The target was acyl carrier protein.

Target sequence: MDIFEKVKQIIVDQLGVDEEEVTMETSFEDLNADSLDIVELIMALEEEFELEIPDEDAEKITTVADAVEYIKNRV

Starting antibody Fv, numbered sequentially along each chain: VH: EVQLVESGGGLVQPGGSLRLSCAASGFTSSTPKPHWVRQAPGKGLEWVARINSNLGIINYADSVKGRFTISADTSKNTAYLQMNSLRAEDTAVYYCARFGYARSRRKTEYWGQGTLVTVSS VL: DIQMTQSPSSLSASVGDRVTITCRASQDIGSALAWYQQKPGKAPKLLIYSASRLQSGVPSRFSGSGSGTDFTLTISSLQPEDFATYYCQQTYNQPLTFGQGTKVEIK

A model of the two together, with the target as the first chain:
Amino acid sequence: MDIFEKVKQIIVDQLGVDEEEVTMETSFEDLNADSLDIVELIMALEEEFELEIPDEDAEKITTVADAVEYIKNRV
Amino acid sequence: EVQLVESGGGLVQPGGSLRLSCAASGFTSSTPKPHWVRQAPGKGLEWVARINSNLGIINYADSVKGRFTISADTSKNTAYLQMNSLRAEDTAVYYCARFGYARSRRKTEYWGQGTLVTVSS
Amino acid sequence: DIQMTQSPSSLSASVGDRVTITCRASQDIGSALAWYQQKPGKAPKLLIYSASRLQSGVPSRFSGSGSGTDFTLTISSLQPEDFATYYCQQTYNQPLTFGQGTKVEIK
Repeated sequence: MDIFEKVKQIIVDQLGVDEEEVTMETSFEDLNADSLDIVELIMALEEEFELEIPDEDAEKITTVADAVEYIKNRV
Repeated sequence: EVQLVESGGGLVQPGGSLRLSCAASGFTSSTPKPHWVRQAPGKGLEWVARINSNLGIINYADSVKGRFTISADTSKNTAYLQMNSLRAEDTAVYYCARFGYARSRRKTEYWGQGTLVTVSS
Repeated sequence: DIQMTQSPSSLSASVGDRVTITCRASQDIGSALAWYQQKPGKAPKLLIYSASRLQSGVPSRFSGSGSGTDFTLTISSLQPEDFATYYCQQTYNQPLTFGQGTKVEIK
């Protein structure tokens, strides 16, 4: 399973960005995501990966790598 | 109307096999992400297995690894639990469940009615 | 796997009583905890999610509290339909494990 590729597809779908903009080093700020965009992105990740992401943990997820590593540890 | 319906339970001897089905209906979208949860008579809930086909993930409880196999047929919106080498301790009501998350609104969650598996000489 | 331990295993109570059930996780799970009610012969019913959020259609006499490792389900004034078995479930890590249950019986 390639978690990065799944996370990338969710980001592309949710934020309307090009796939080439999304790398492990990319931040959500780099993609011009506002606070509502981040909430909706976290919700999409929870649904896809069947995880509850507490608000405390969600605050720490600011880059694509953060999301990928968080998910790897809990699926 | 979302519905999960289990079937395939019954009486079987130790060492035997059964296949359970979980038919899903009424979903407006999504890939099935079924879990099997069982409950022995007079006992608590025990998670058994899950499949997420989009992620390529299958997990089993240690108590059933190597004996049970979970699978899904997305064209039929149906999940299966193949149970081999059954033991008396596998006697339980088996529930099919789907655990969803909608953190800003309300949690979506579905359970079937359960199907009874009895393993007895 | 995260182990969930409920207390007590059973209790006897009268209609109108305040009932408290606790659940302890083997590690910090933040607020990722659900509470279920189950009556004989029925599937479990979700009451509380995210430790304290009331599911739609559940009476307000049910409440949940806690975070980290210690959680509480409270029924402020027990009603006849509340005699059931209650389960906690952690929703933090797969697999989504359950506590062993607490049976609430008529005194």

All structures and outcomes here were predicted by computation, and none was tested experimentally.

## Variant 1: light-chain A32Y

Light-chain Ala32, in CDR-L1, packed against target Glu52 in the starting design, which served as the reference. The calculation strongly disfavored A32Y. No reliable pose emerged, perhaps because the ring was too large for the space.

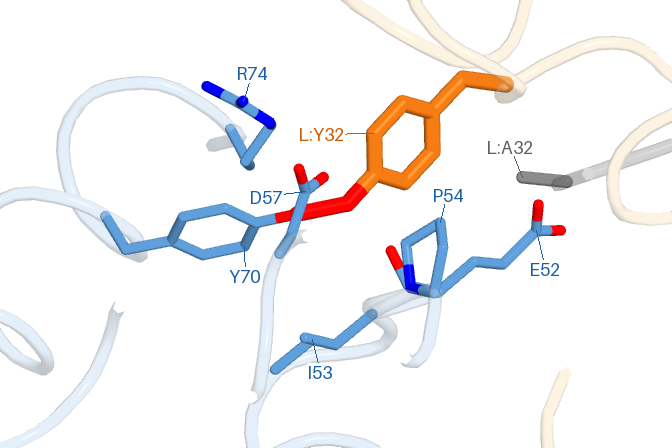
Light-chain A32Y near target Glu52, Pro54 and Arg74, with the old side chain gray, the new one orange and target residues blue. These views use one predicted model apiece and draw its polar contacts as dashes; the discussion ignores those that don't recur across predictions.

## Variant 2: heavy-chain L55F + light-chain S50N

Heavy-chain Leu55 lay against target Met1, Lys6, Glu48 and Phe49, while light-chain Ser50 hydrogen-bonded to target Glu52. Predicted binding was reduced. Asn50 kept that bond, but the pose shifted, and Phe55 exchanged Glu48 for target Ile3 and Val75. The ring may have required a less favorable arrangement.

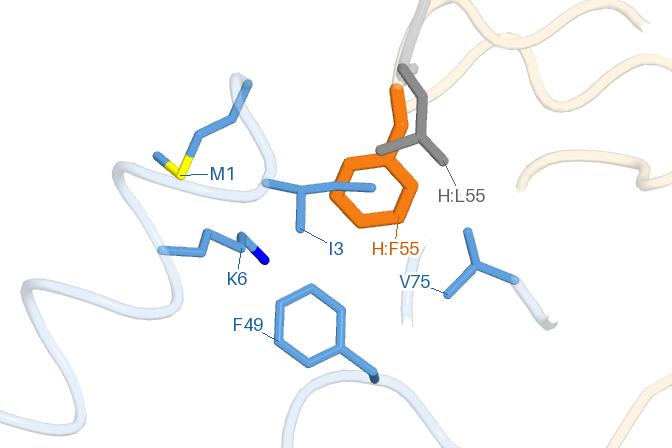
Heavy-chain L55F near target Met1, Ile3 and Phe49, with the old binder overlaid on the new pose.

## Variant 3: light-chain T91I

Light-chain Thr91, in CDR-L3, hydrogen-bonded to target Glu52 through both backbone and side chain. With T91I, predicted binding was essentially unchanged. Isoleucine kept the backbone bond and packed on Glu52, suggesting that the hydroxyl was dispensable.

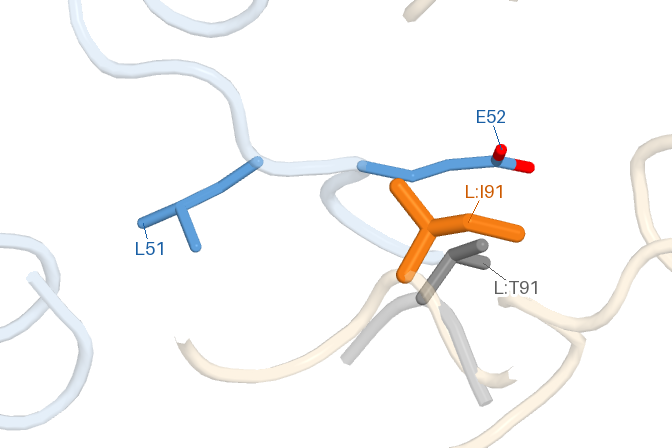
Light-chain T91I beside target Leu51 and Glu52.

## Variant 4: light-chain L33V

Light-chain Leu33 only grazed target Glu52. L33V performed about as well as the reference in silico. Valine was equally peripheral, so the starting design remained the reference.

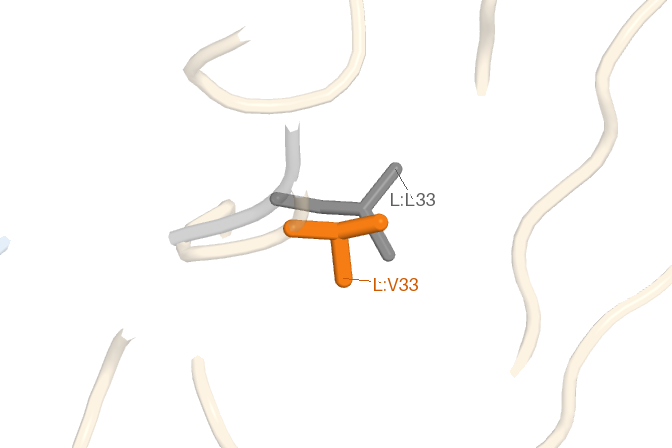
Light-chain L33V, with no target residue close enough to be drawn.

## Variant 5: heavy-chain H35D + light-chain T91L

Heavy-chain His35 hydrogen-bonded to target Glu50, and light-chain Thr91 to target Glu52. By the model, this variant was far less likely to bind, and it had no dependable pose. Since position 91 had tolerated isoleucine, repulsion between Asp35 and Glu50 was the likelier cause, although neither change was tested alone.

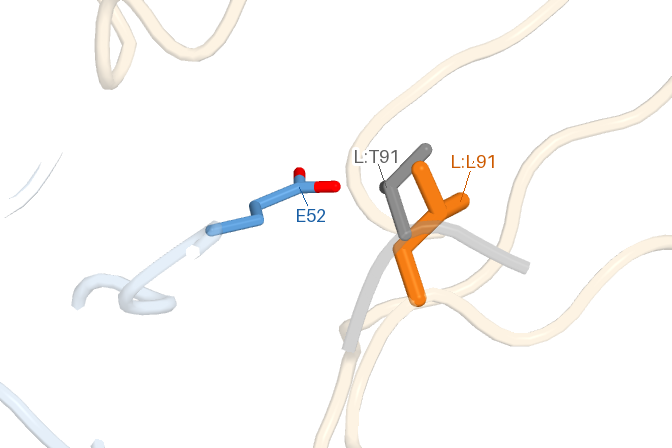
Light-chain T91L beside target Glu52.

## Variant 6: light-chain S31G + Y92W

Light-chain Ser31 brushed target Glu52 and Pro54. Light-chain Tyr92 packed on target Pro54 and Arg74 and hydrogen-bonded to Asp57 and Arg74. The pair underperformed in silico. Gly31 remained marginal, while Trp92 held Arg74 but lost Pro54 and Asp57. Tyrosine's combination of ring and hydroxyl probably suited this partly polar surface better.

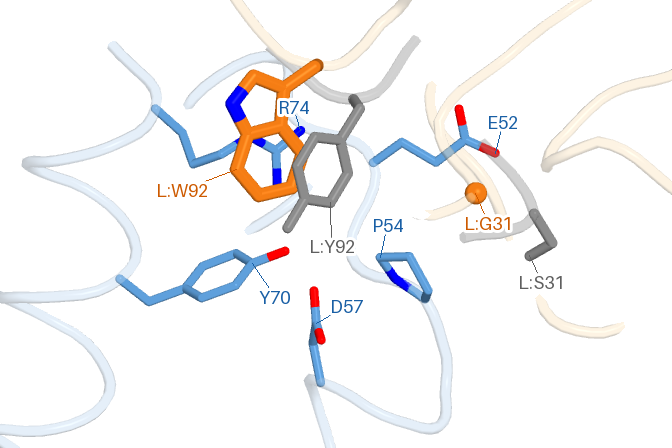
Light-chain S31G + Y92W near target Pro54, Asp57 and Arg74.

## Variant 7: heavy-chain K33S + Y101F

Heavy-chain Lys33 hydrogen-bonded to the backbone of target Glu47 and packed on Glu50; heavy-chain Tyr101, in CDR-H3, rested on target Glu52. The calculation showed no clear preference, and the reference stayed. Ser33 hydrogen-bonded to Glu50, Phe101 moved to target Glu46, and heavy-chain Asn52 lost its bond to the target Glu48 backbone. Gains and losses may have canceled.

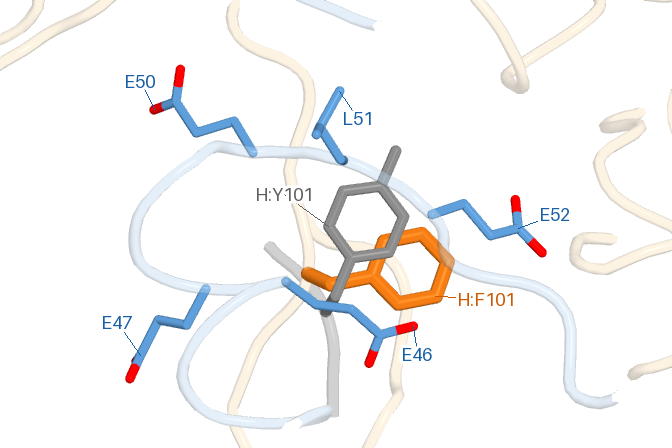
Heavy-chain Y101F near target Glu46, Glu50 and Glu52.

## Variant 8: heavy-chain Y101P + light-chain N93L

Heavy-chain Tyr101 packed on target Glu52, and light-chain Asn93 on target Arg74. The calculation disfavored replacing them together. Leu93 still touched Arg74, and Pro101 lay against target Glu46 and Glu47, but CDR-H2 lost contacts with target Met1 and Lys6. Proline may have constrained CDR-H3 awkwardly, though the leucine could also have contributed.

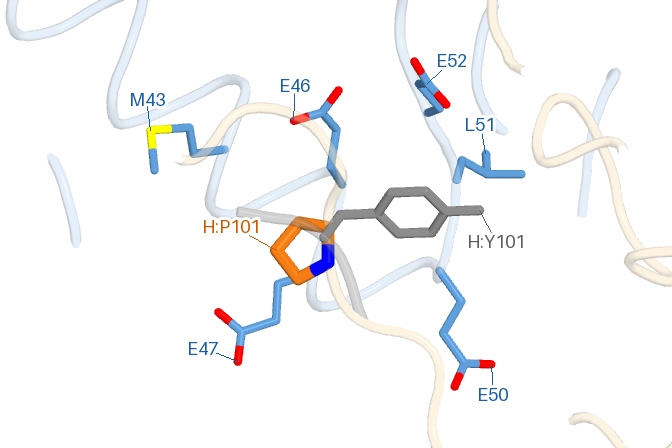
Heavy-chain Y101P near target Glu46, Glu47 and Glu52.

## Variant 9: heavy-chain K33Q + G100R

Heavy-chain Lys33 contacted target Glu47 and Glu50, whereas heavy-chain Gly100 had no consistent partner. Predicted binding was reduced. Arg100 formed a salt bridge with Glu47, but Gln33 scarcely reached Glu50. The new ion pair apparently did not offset the lost contacts or the loss of glycine's flexibility.

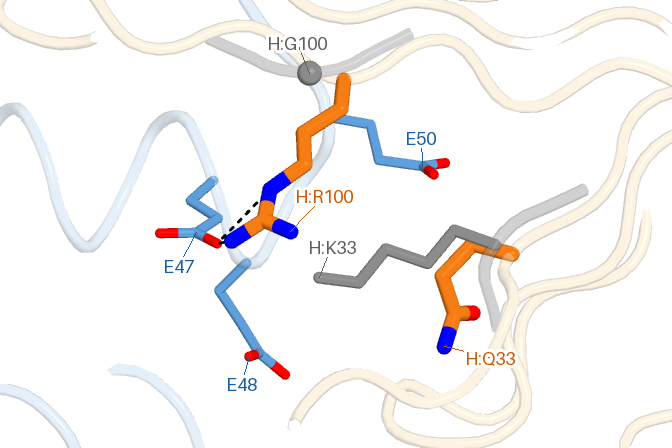
Heavy-chain K33Q + G100R near target Glu47, Glu48 and Glu50.

## Variant 10: heavy-chain K33S + light-chain Q94F

Heavy-chain Lys33, beside target Glu47 and Glu50, was changed along with light-chain Gln94, which hydrogen-bonded to the backbone of target Glu50 and Arg74 and packed on Val75. The variant outperformed the reference in silico and replaced it.

Ser33 bonded to Glu50 through side chain and backbone, while Phe94 kept only the packing on Val75. Heavy-chain Arg105 gained a salt bridge to target Glu46, although heavy-chain Arg50 lost its bridge to Glu50. A short donor beside a carboxylate and a ring beside valine were both plausible matches, but neither was isolated.

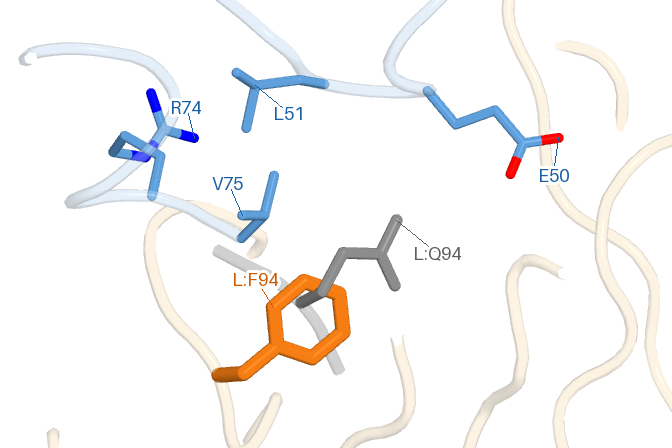
Light-chain Q94F near target Glu50, Arg74 and Val75.

## Variant 11: heavy-chain Y101D + light-chain S50F

Heavy-chain Tyr101 now packed along target Glu50, Leu51 and Glu52, and both it and light-chain Ser50 hydrogen-bonded to Glu52. Predicted binding was sharply reduced. Asp101 sat close to the like-charged target Glu47, while Phe50 packed on target Glu52 and Ile53 without a hydrogen bond. Adding negative charge and removing donors probably both clashed with this acidic surface.

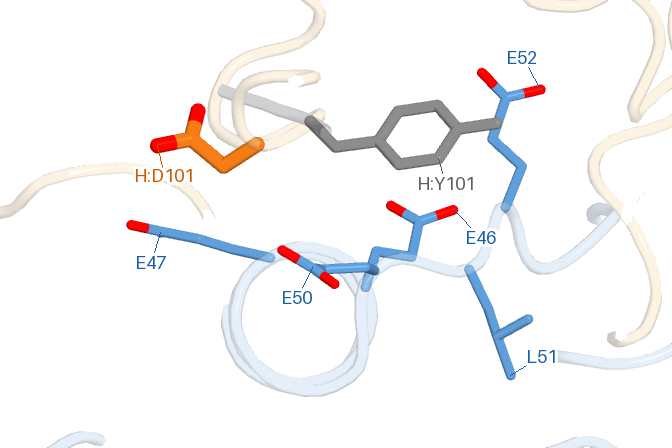
Heavy-chain Y101D near target Glu46, Glu47 and Glu52.

## Variant 12: heavy-chain S104G + light-chain A32V

In the reference, heavy-chain Ser104 barely reached target Met43, and light-chain Ala32 only skimmed target Glu52 and Pro54. The calculation favored the variant, which became the reference. Gly104 stayed marginal, but Val32 packed on both Glu52 and Pro54. Valine seemed to fill a small gap where tyrosine had not fitted, though glycine may also have helped by relaxing CDR-H3.

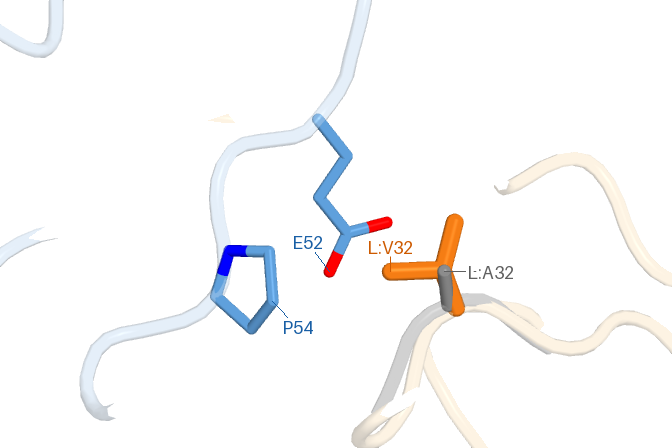
Light-chain A32V beside target Glu52 and Pro54.

## Variant 13: light-chain D28H + V32R

Light-chain Asp28 lay near the like-charged target Glu56, and light-chain Val32 packed on target Glu52 and Pro54. This variant underperformed badly in silico. His28 made no lasting contact. Arg32 formed a salt bridge with target Asp57 and bonded to Tyr70 and the Glu52 backbone, but approached the positive Arg74. Light-chain Tyr92 lost Pro54 and Asp57, suggesting that arginine had displaced a useful neighbor.

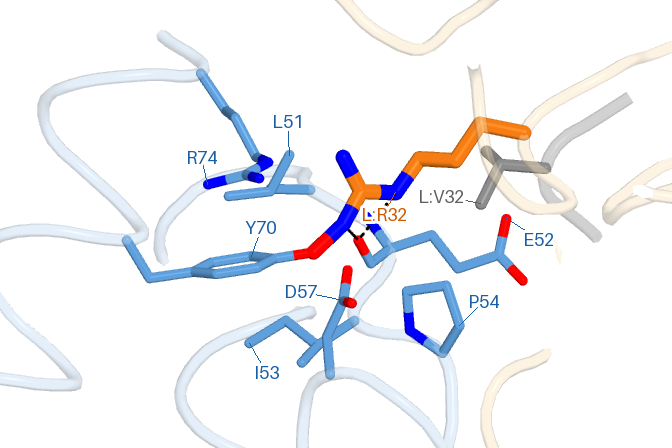
Light-chain V32R among target Glu52, Pro54, Asp57, Tyr70 and Arg74.

## Variant 14: heavy-chain G104P + light-chain V32A

Heavy-chain Gly104 grazed target Met43, while light-chain Val32 rested on target Glu52 and Pro54. By the model, the variant was less likely to bind. Pro104 had no stable contact, and Ala32 barely reached valine's former partners. This fitted a role for valine's packing, but a stiffer CDR-H3 could also explain it.

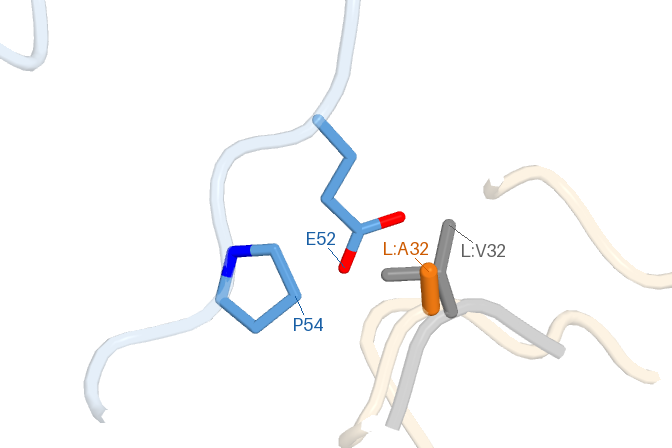
Light-chain V32A beside target Glu52 and Pro54.

## Variant 15: light-chain T91N

By this stage, light-chain Thr91 made only a glancing contact with target Arg74. T91N left predicted binding about the same and was not retained. Asparagine was just as distant, again suggesting that this side chain contributed little.

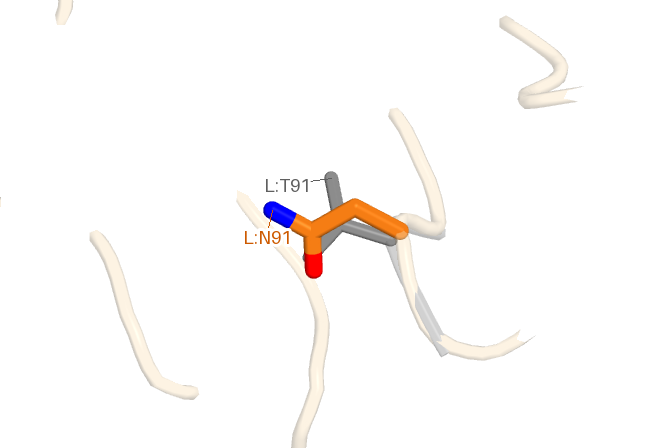
Light-chain T91N, with no target residue near enough to be shown.

## Variant 16: heavy-chain Y101S

Heavy-chain Tyr101 packed against target Glu50, Leu51 and Glu52. Predicted binding was improved by Y101S, and this variant became the reference.

Ser101 itself made no persistent contact. Instead, heavy-chain Arg106 gained hydrogen bonds to the backbone of target Glu50 and Arg74, while heavy-chain Arg105 gave up its salt bridge to target Glu46 and packed on Glu47. Removing the ring probably made room for Arg106, without proline's rigidity or aspartate's charge.

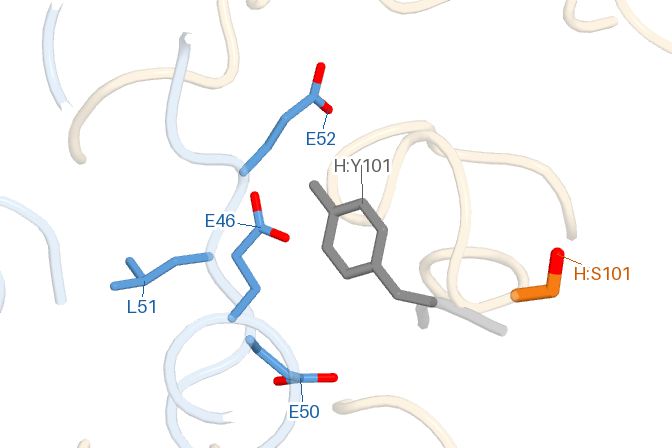
Heavy-chain Y101S near target Glu50, Leu51 and Glu52.

## Variant 17: heavy-chain P32R + E109A

Heavy-chain Pro32 scarcely touched target Glu50, and heavy-chain Glu109 had no regular target contact. The calculation disfavored this pair. Neither new residue gained a partner, while heavy-chain Arg50 and Arg106 lost their bonds to Glu50. The effect seemed indirect, perhaps through altered loop shape.

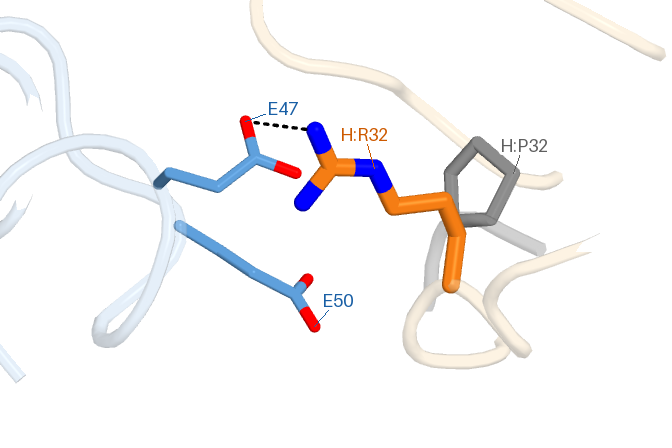
Heavy-chain P32R near target Glu47 and Glu50.

## Variant 18: heavy-chain L55I + light-chain V32W

Heavy-chain Leu55 packed on target Met1, Lys6 and Phe49, and light-chain Val32 on target Glu52 and Pro54. The model made this variant much less likely to bind. Ile55 traded Lys6 for target Glu48. Trp32 extended to target Leu51, and light-chain Tyr92 lost Pro54. Crowding at position 32 would match the tyrosine and arginine results, although isoleucine's share was unknown.

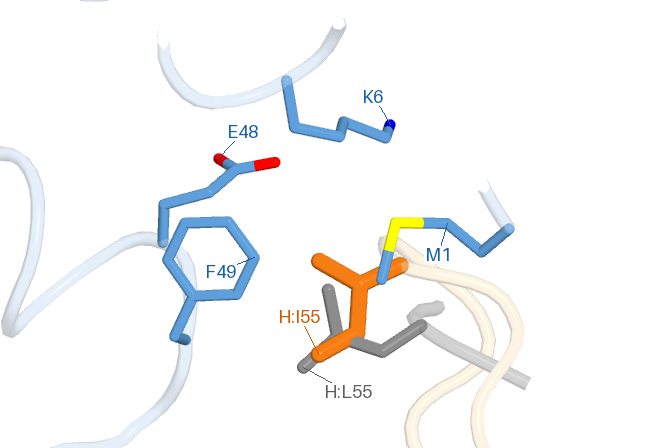
Heavy-chain L55I near target Met1, Lys6, Glu48 and Phe49.

## The resulting design

Variant 16 was the best overall, carrying heavy-chain K33S + Y101S + S104G and light-chain A32V + Q94F. It far outperformed the starting design in silico, and its interface was predicted with confidence.

Final sequence: VH: EVQLVESGGGLVQPGGSLRLSCAASGFTSSTPSPHWVRQAPGKGLEWVARINSNLGIINYADSVKGRFTISADTSKNTAYLQMNSLRAEDTAVYYCARFGSARGRRKTEYWGQGTLVTVSS VL: DIQMTQSPSSLSASVGDRVTITCRASQDIGSVLAWYQQKPGKAPKLLIYSASRLQSGVPSRFSGSGSGTDFTLTISSLQPEDFATYYCQQTYNFPLTFGQGTKVEIK

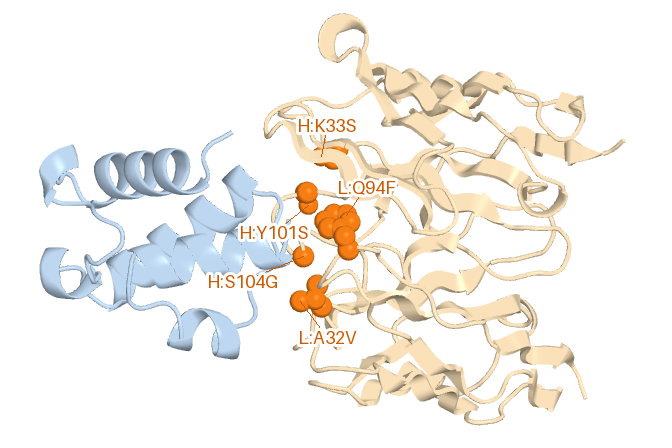
The final complex, with the target pale blue, the binder pale orange and the side chains that differ from the start as orange spheres.

The predictions favored polar donors and positive charge around the target's acidic Glu50–Glu52 loop. Heavy-chain Ser33, Arg50 and Asn52 held target Glu50, and light-chain Ser50 bonded to target Glu52. A small, neutral residue at heavy-chain 101 appeared to let heavy-chain Arg106 reach the loop's backbone, with Arg105 lying along target Glu46, Glu47 and Leu51.

Around this center, the calculation favored closely fitted packing: heavy-chain Leu55 and Ile57 at target Met1, light-chain Phe94 at target Val75, and a compact valine at light-chain 32 against target Glu52 and Pro54. Beside it, light-chain Tyr92 supplied a ring and hydroxyl for target Pro54, Asp57 and Arg74.

Disfavored variants included those with large residues at light-chain 32, aspartate facing the target's glutamates, or proline at heavy-chain 101 or 104, though most carried a second change. A new salt bridge did not ensure better predicted binding when existing contacts were lost.